The site on this NIPSNAP family protein from Oscillospiraceae posed a mixed chemical problem. An antibody Fv had to complement backbone groups along a strand (H89 to L95), aromatic side chains on helices (W65, W74, Y78), and charges of both signs (R5, K58, D62, E82, E86). All complexes here were modeled, and the binding outcomes are predictions drawn from them, not measurements.

Target: MYELRIYHINPGKLDLVVQRFEQHTFHIFERLGIQVVDFWVDCSGDDTLYYIVKWADKAEMDEKWGLFVDDAEWKAAYADSEKDGETVHTIENHLMERLAGAPQNWA

Starting design: VH: EVQLVQSGRGLVRPGGSLRLSCAASGFTFRTSPMSWVRQGPGMGLEWVSTIYNNGGSTYYVDSVKGRFTISRDNSKDTLFLHMTSLRAEDTAVYYCAKVTNYEAQKYTMDSWGQGTLVTVSS VL: DIVMTQSPSTLSASVGDRVTITCRASQSLFIFLAWYQQKPGKAPKLLMYKASYLHTGVPSRFSGSGSGTEFTLTISSLQTDDFATYYCQKIVGTPWTFGPGTKVEIK

Predicted structure:
Amino acid sequence: MYELRIYHINPGKLDLVVQRFEQHTFHIFERLGIQVVDFWVDCSGDDTLYYIVKWADKAEMDEKWGLFVDDAEWKAAYADSEKDGETVHTIENHLMERLAGAPQNWA
Amino acid sequence: EVQLVQSGRGLVRPGGSLRLSCAASGFTFRTSPMSWVRQGPGMGLEWVSTIYNNGGSTYYVDSVKGRFTISRDNSKDTLFLHMTSLRAEDTAVYYCAKVTNYEAQKYTMDSWGQGTLVTVSS
Amino acid sequence: DIVMTQSPSTLSASVGDRVTITCRASQSLFIFLAWYQQKPGKAPKLLMYKASYLHTGVPSRFSGSGSGTEFTLTISSLQTDDFATYYCQKIVGTPWTFGPGTKVEIK
């Protein structure tokens, strides 16, 4: 099971969100065993971050997101990134399955 | 402008069934989680159920688990609540709500329907 | 499950008064709490989210503060439009529980 996450970021806040991910979130995901396929930013200049997470099932997804938002390092980083206003306005998430028979074209 | 238009009132006997609907417009329905919230006569608000934007995950308050089913039809921008084994305690105004997701399951209800009165009585 | 409480359950106030409503949670919510206003016979309206962020279109006389287990909603100068019932809500993880409400009445 895969989850596409799309972060709709407030104008001028993309660098703050990217910085939070680079300095904290990538490490926290690794420490919590949250398996990410990859991360992307929008090419058109929209303030949008994309990433895909691989989950075994819904139970793992719910558990790991719970652990993530309760994580002390994340809470401190989140609060710091928002000291001058809200960074992420909203998030889309889409639960997906790989197309049956699709080859693995990524590492 | 966001609008959520709900089905009309329902009167049903204990043990009966009822299906509520909520028609959405003014936003991209398929990208928003949706919720049902109820309010008994003279009572406070009670969260009932939430469904993810693609229907992949559903959540329920314990008192309705196994009796209520939340669903959505993204092709018709419509949210549903199928209620079975209804009890007198389920008598309430039922609101549908558009959910904003700020971070992993951080949900607020930023737009609400007008409410549907459901009365469960003999 | 996290128990939500509010105090007072009812308060009487006059136009122009400063009004403070408290919401308590049995476990930490970090900042993930919302406030709603409801008038008799009407659907609730979102006022505040993430403890201190004002929802679009809400008058600036409304403010919110707190983190962890204790949160406050403040109306700096009560107006006739503000006589209503106010609910807090836990917005972190299932169940998304509401507080019992605080009714603000005309004195």

Numbering is sequential along each chain. Binder residues are marked HC (heavy chain) or LC (light chain); unmarked residues belong to the target.

## Trial 1: HC 101

The HC N101Q variant was predicted to bind more strongly than the starting design. This CDR-H3 residue kept its backbone-to-backbone hydrogen bond with I91 and now also packed against that residue, probably thanks to glutamine's extra methylene. The variant became the working design.

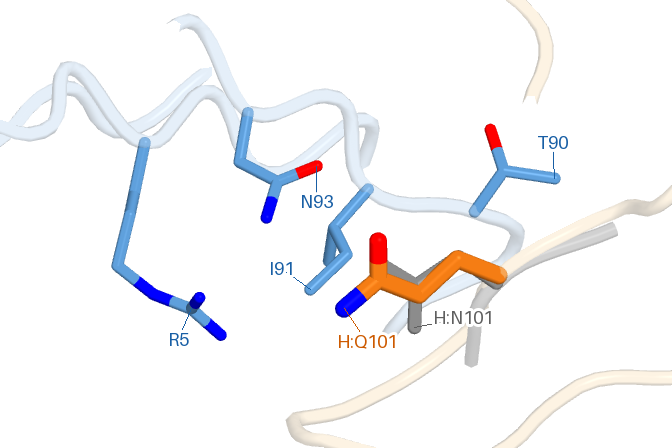
HC N101Q beside target R5, T90, I91 and N93, with the old side chain gray, the new one orange and target residues blue. Each close-up shows one of several predicted models, with close polar atoms joined by dashes; a bond that most other predictions lack is treated as absent in the text.

## Trial 2: HC 31, 101 and 102

Computationally, HC T31D+Q101F+Y102S bound very unfavorably compared with the working design. HC F101 preserved the I91 contacts, but HC D31 brought a negative charge close to E92. HC E103 also lost its salt bridge to R5 and hydrogen bond to Y7. Repulsion and these lost bonds may both have contributed.

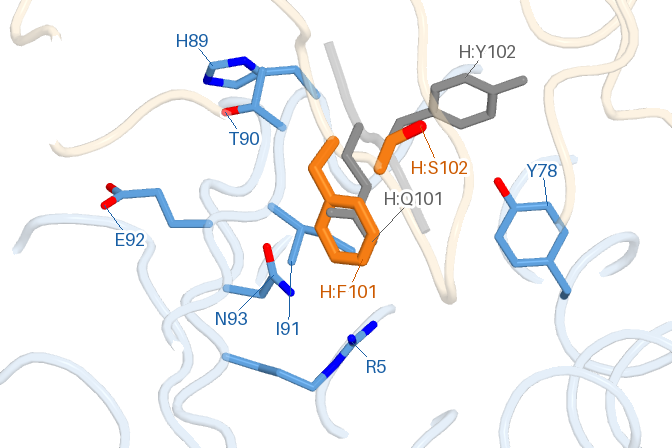
HC Q101F+Y102S with target R5, Y78 and H89 through N93.

## Trial 3: HC 103

For HC E103S, predicted binding worsened. The CDR-H3 glutamate had paired with R5, hydrogen-bonded to Y7 and packed against W74, whereas serine only grazed the site. This lone replacement suggested that the position needed glutamate's reach, charge or both.

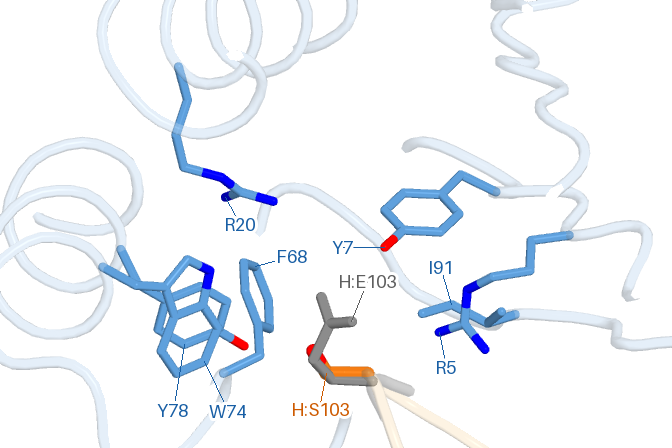
HC E103S among target residues including R5, Y7 and W74.

## Trial 4: HC 100 and 103, LC 32

HC T100E+E103A with LC F32M greatly weakened predicted binding. The original residues had contacted T90, the R5/Y7 pair and the W74/Y78 rings, respectively. Alanine could not supply the salt bridge, but the variant could not be placed reliably on the target, leaving its new contacts unknown.

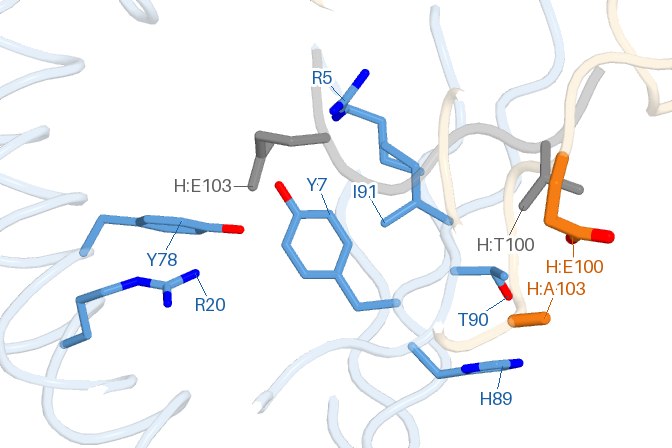
HC T100E+E103A overlaid on the earlier design's pose, near target R5, Y7 and T90.

## Trial 5: HC 58, LC 30 and 32

HC T58Y with LC F30E+F32Q lowered predicted affinity sharply. HC T58 had only brushed K58, while the two CDR-L1 phenylalanines had covered W74, K75 and Y78. Polar side chains plausibly suited that aromatic patch poorly, although no dependable complex emerged to show it.

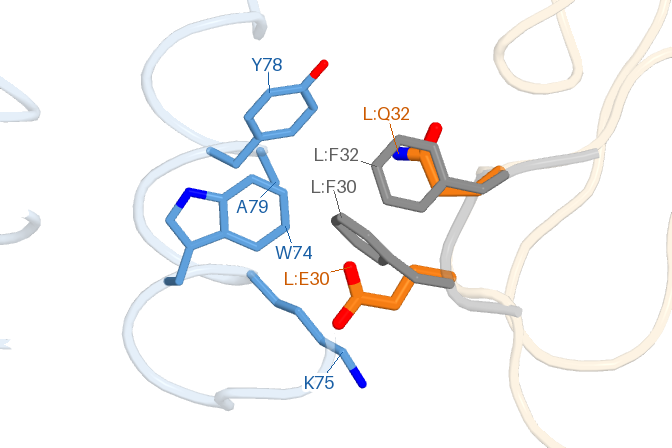
LC F30E+F32Q overlaid on the earlier design's pose, with target W74, K75, Y78 and A79.

## Trial 6: HC 30 and 102, LC 53

The variant with HC R30N+Y102H and LC Y53K was predicted to bind far more weakly than the working design. Both HC positions had little target contact before or after. In CDR-L2, lysine gave up tyrosine's hydrogen bond to E82 and packing on E86 without forming a salt bridge to either. HC E103 also lost its pairing with R5.

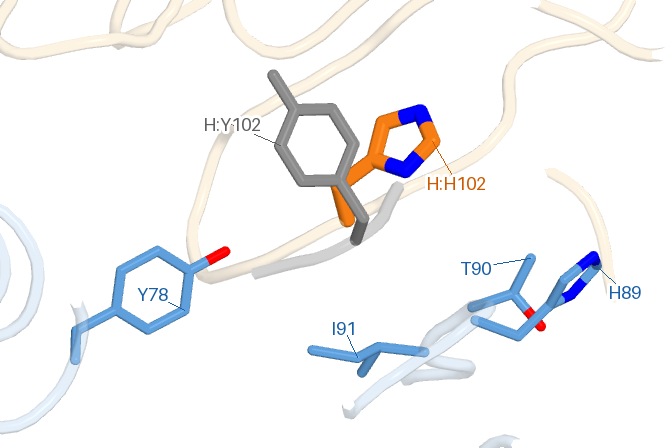
HC Y102H with target Y78, H89, T90 and I91.

## Trial 7: HC 53, 54 and 106

Computationally, HC N53Q+N54Q+K106E bound favorably compared with the working design. Both CDR-H2 glutamines retained hydrogen bonds to the strand backbone. HC Q53 traded a bond to H94 for one to the N93 side chain, and HC Q54 added packing on H94 and L95. HC E106 kept lysine's contact with V69 but not W74. All three were carried forward, their separate contributions unresolved.

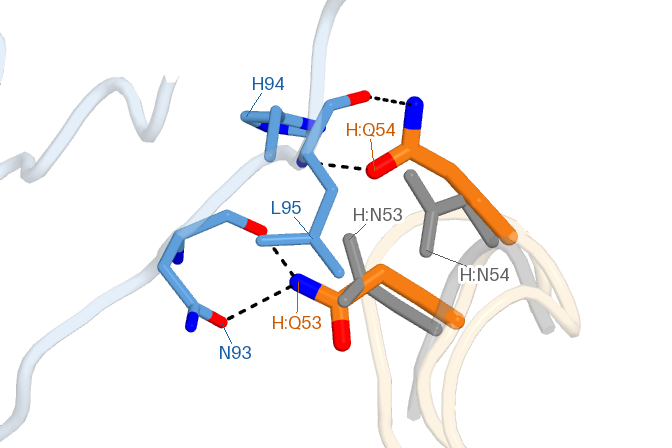
HC N53Q+N54Q with target N93, H94 and L95.

## Trial 8: HC 54

With the reversion HC Q54N, predicted binding held about level. Asparagine lost the packing on H94 and L95 but kept the hydrogen bond to the L95 backbone, suggesting that either amide would serve. The working design retained glutamine.

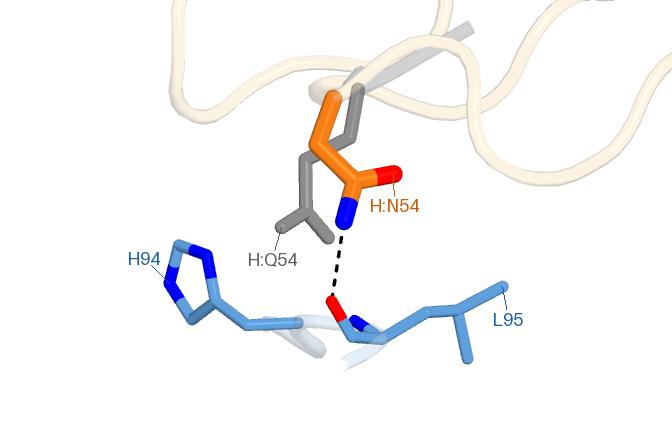
HC Q54N with target H94 and L95.

## Trial 9: HC 57 and 59, LC 53

HC S57V+Y59F with LC Y53V weakened modeled binding substantially. HC V57 added packing on L95, but HC F59, lacking a hydroxyl, lost the hydrogen bond and packing with D62. LC V53 lost the bond to E82. Removing two tyrosine hydrogen bonds to acidic residues was a plausible cause.

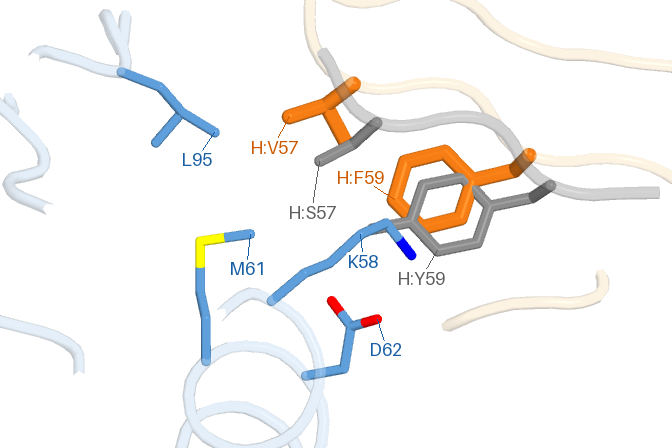
HC S57V+Y59F with target K58, M61, D62 and L95.

## Trial 10: HC 54, 100 and 104

HC Q54N+T100I+A104P kept predicted affinity about the same. HC N54 still bonded to the L95 backbone, and HC I100 packed on T90 as threonine had. HC P104 extended alanine's W65 contact to F68, V69 and W74 and made a backbone hydrogen bond to R5. HC E103 gained a salt bridge to R20 but lost hydrogen bonds to R5 and Y7. Gains and losses may have canceled, and the set was not adopted.

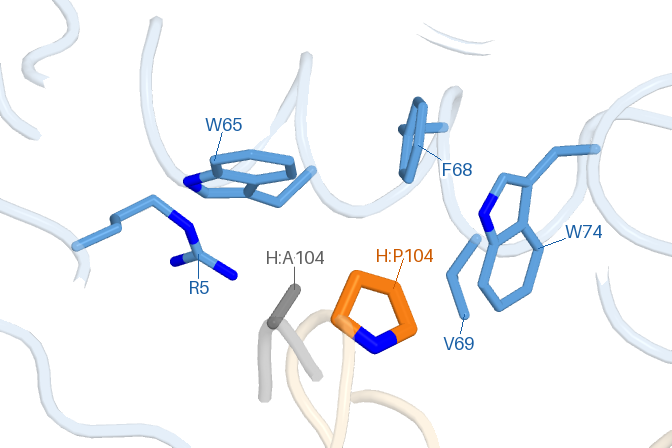
HC A104P with target R5, W65, F68, V69 and W74.

## Trial 11: HC 52, 53 and 54

The HC Y52N+Q53P+Q54N variant was predicted to bind more strongly than the working design. HC N52 exchanged tyrosine's packing on M61 and L95 for hydrogen bonds to the backbone and side chain of N93, taking over the previous role of HC Q53. HC P53 packed on N93, and HC N54 kept the L95 backbone bond. Proline may have steadied this arrangement. The three replacements entered the working design together.

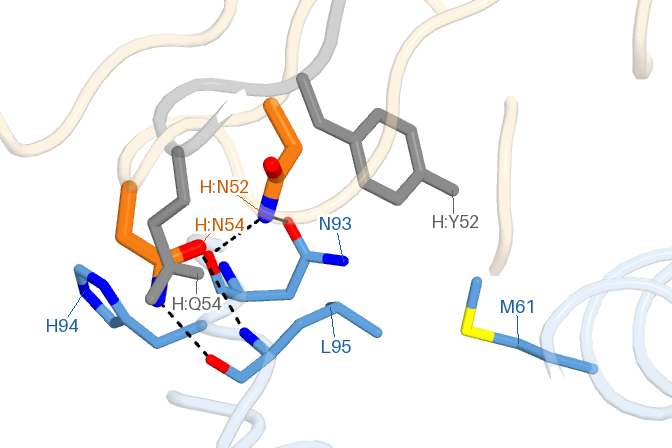
HC Y52N+Q54N with target M61, N93, H94 and L95.

## Trial 12: HC 59, LC 30 and 49

Computationally, HC Y59D with LC F30T+Y49Q bound much less favorably than the working design. HC D59 formed a salt bridge with K58, but put a like charge beside D62, tyrosine's former hydrogen-bond partner. LC T30 lost contact with W74 and Y78, and LC Q49 kept its bond to E86 without the packing. The new ion pair apparently could not offset these costs.

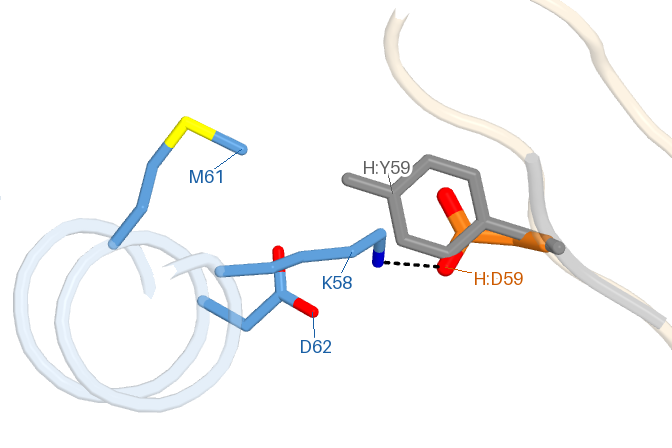
HC Y59D with target K58, M61 and D62.

## Trial 13: HC 53 and 58, LC 30

For HC P53L+T58S with LC F30W, predicted binding worsened. HC L53 spread across E92, N93 and H94, and LC W30 touched the same residues as phenylalanine. However, HC S58 lost a backbone hydrogen bond to K58, and HC N52 lost its bond to the N93 side chain. Larger side chains evidently did not guarantee a better fit.

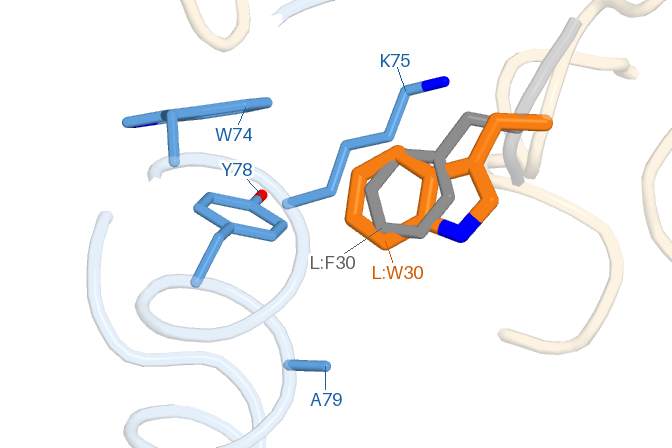
LC F30W with target W74, K75, Y78 and A79.

## Trial 14: HC 52 and 104, LC 32

HC N52I+A104T with LC F32P greatly weakened predicted binding. Isoleucine removed the amide that had bonded to N93, threonine added a branch where alanine had met W65, and proline removed the aromatic ring lying against W74. The model gave no trustworthy binding arrangement, so the cause remained uncertain.

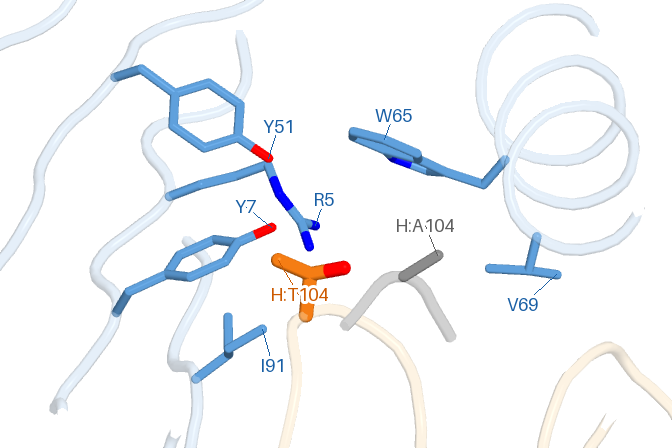
HC A104T overlaid on the earlier design's pose, near target residues including R5, W65 and V69.

## Trial 15: HC 32 and 101, LC 30

HC S32D+Q101N with LC F30H lowered predicted affinity steeply. The set added a charge at a position without steady target contact, undid the replacement from trial 1, and put a more polar ring where phenylalanine had met W74, K75 and Y78. The variant's placement was too uncertain to reveal which change mattered.

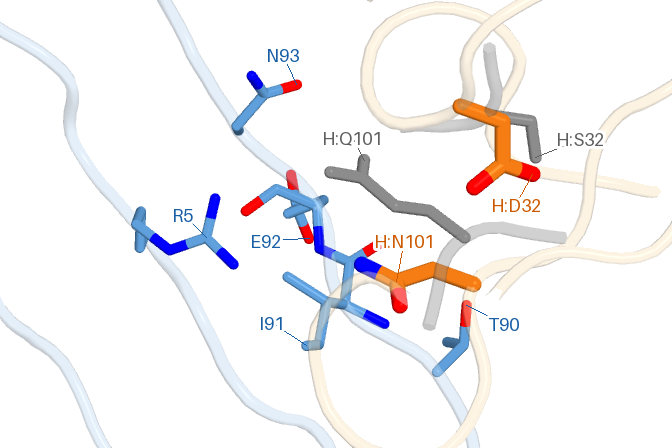
HC S32D+Q101N overlaid on the earlier design's pose, with target R5 and T90 through N93.

## Trial 16: HC 32 and 106, LC 49

The variant with HC S32F+E106V and LC Y49T was predicted to bind more strongly than the working design. Direct contacts explained little: HC F32 just reached T90, HC V106 had no steady partner, and LC T49, in the framework, gave up tyrosine's hydrogen bond and packing with E86. HC Q101 gained hydrogen bonds to N93 and the I91 backbone while losing one to T90, so the benefit may have been indirect. All three were carried forward.

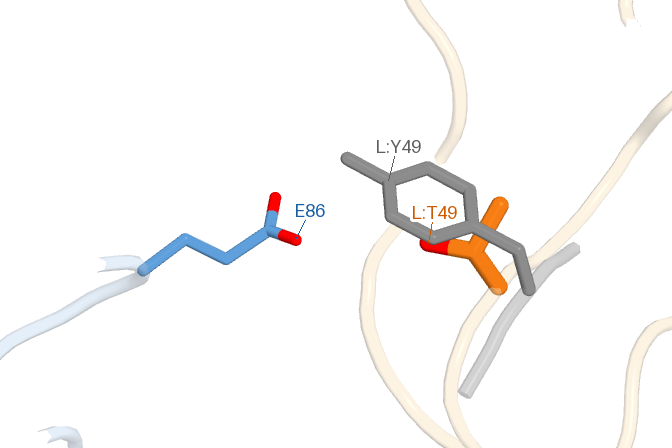
LC Y49T with target E86.

## Trial 17: HC 58

Computationally, HC T58L bound comparably to the working design. Both residues hydrogen-bonded to K58 through their own backbone, which probably explained the tolerance. Threonine was retained.

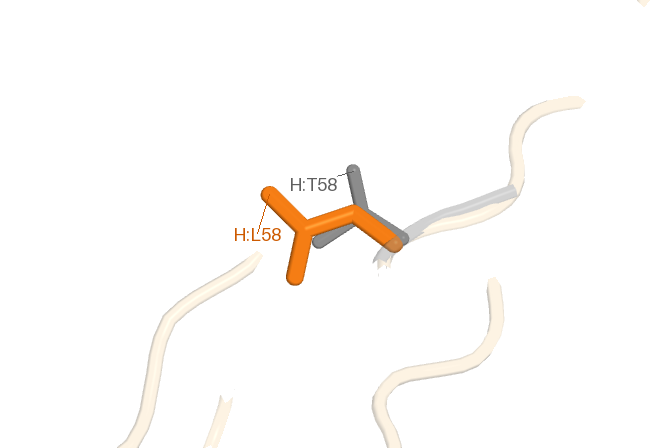
HC T58L, with no target residue close enough to be drawn.

## What the predictions favored

The best design came from trial 16. It had a confidently modeled interface and was predicted to bind far better than the start, from which it differed by HC S32F+Y52N+N53P+N101Q+K106V and LC Y49T.

Final design: VH: EVQLVQSGRGLVRPGGSLRLSCAASGFTFRTFPMSWVRQGPGMGLEWVSTINPNGGSTYYVDSVKGRFTISRDNSKDTLFLHMTSLRAEDTAVYYCAKVTQYEAQVYTMDSWGQGTLVTVSS VL: DIVMTQSPSTLSASVGDRVTITCRASQSLFIFLAWYQQKPGKAPKLLMTKASYLHTGVPSRFSGSGSGTEFTLTISSLQTDDFATYYCQKIVGTPWTFGPGTKVEIK

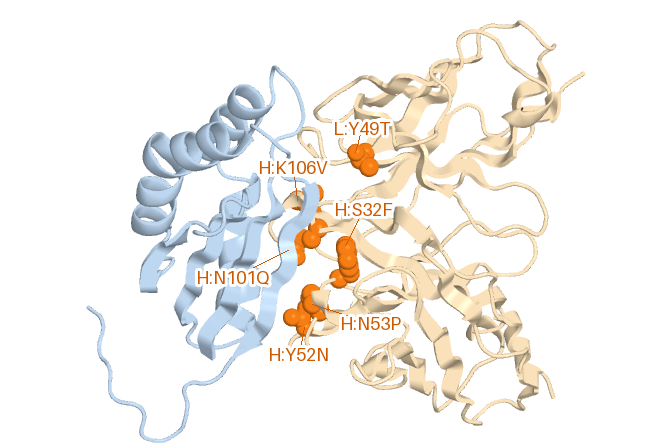
The final complex, with the target pale blue, the binder pale orange and side chains differing from the start as orange spheres.

The clearest preferences, each isolated by a single replacement, were glutamine over asparagine at HC 101 against I91, and glutamate over serine at HC 103 facing R5 and Y7. Along the strand, the predictions favored amides able to bond to the backbone: HC N52 at N93, accompanied by HC P53, and either asparagine or glutamine at HC 54 for L95.

Evidence elsewhere came from combined replacements and was less certain. It favored phenylalanines at LC 30 and 32 over W74 and Y78, and tyrosines at HC 59 and LC 53 for hydrogen bonding to D62 and E82. HC A104 and Q105 against W65, and LC K50 paired with E82 and E86, completed the final interface, though the latter two were never varied. The predictions argued against placing carboxylates beside E92 or D62, making the CDR-L1 aromatic positions polar, or trading established hydrogen bonds for bulk alone.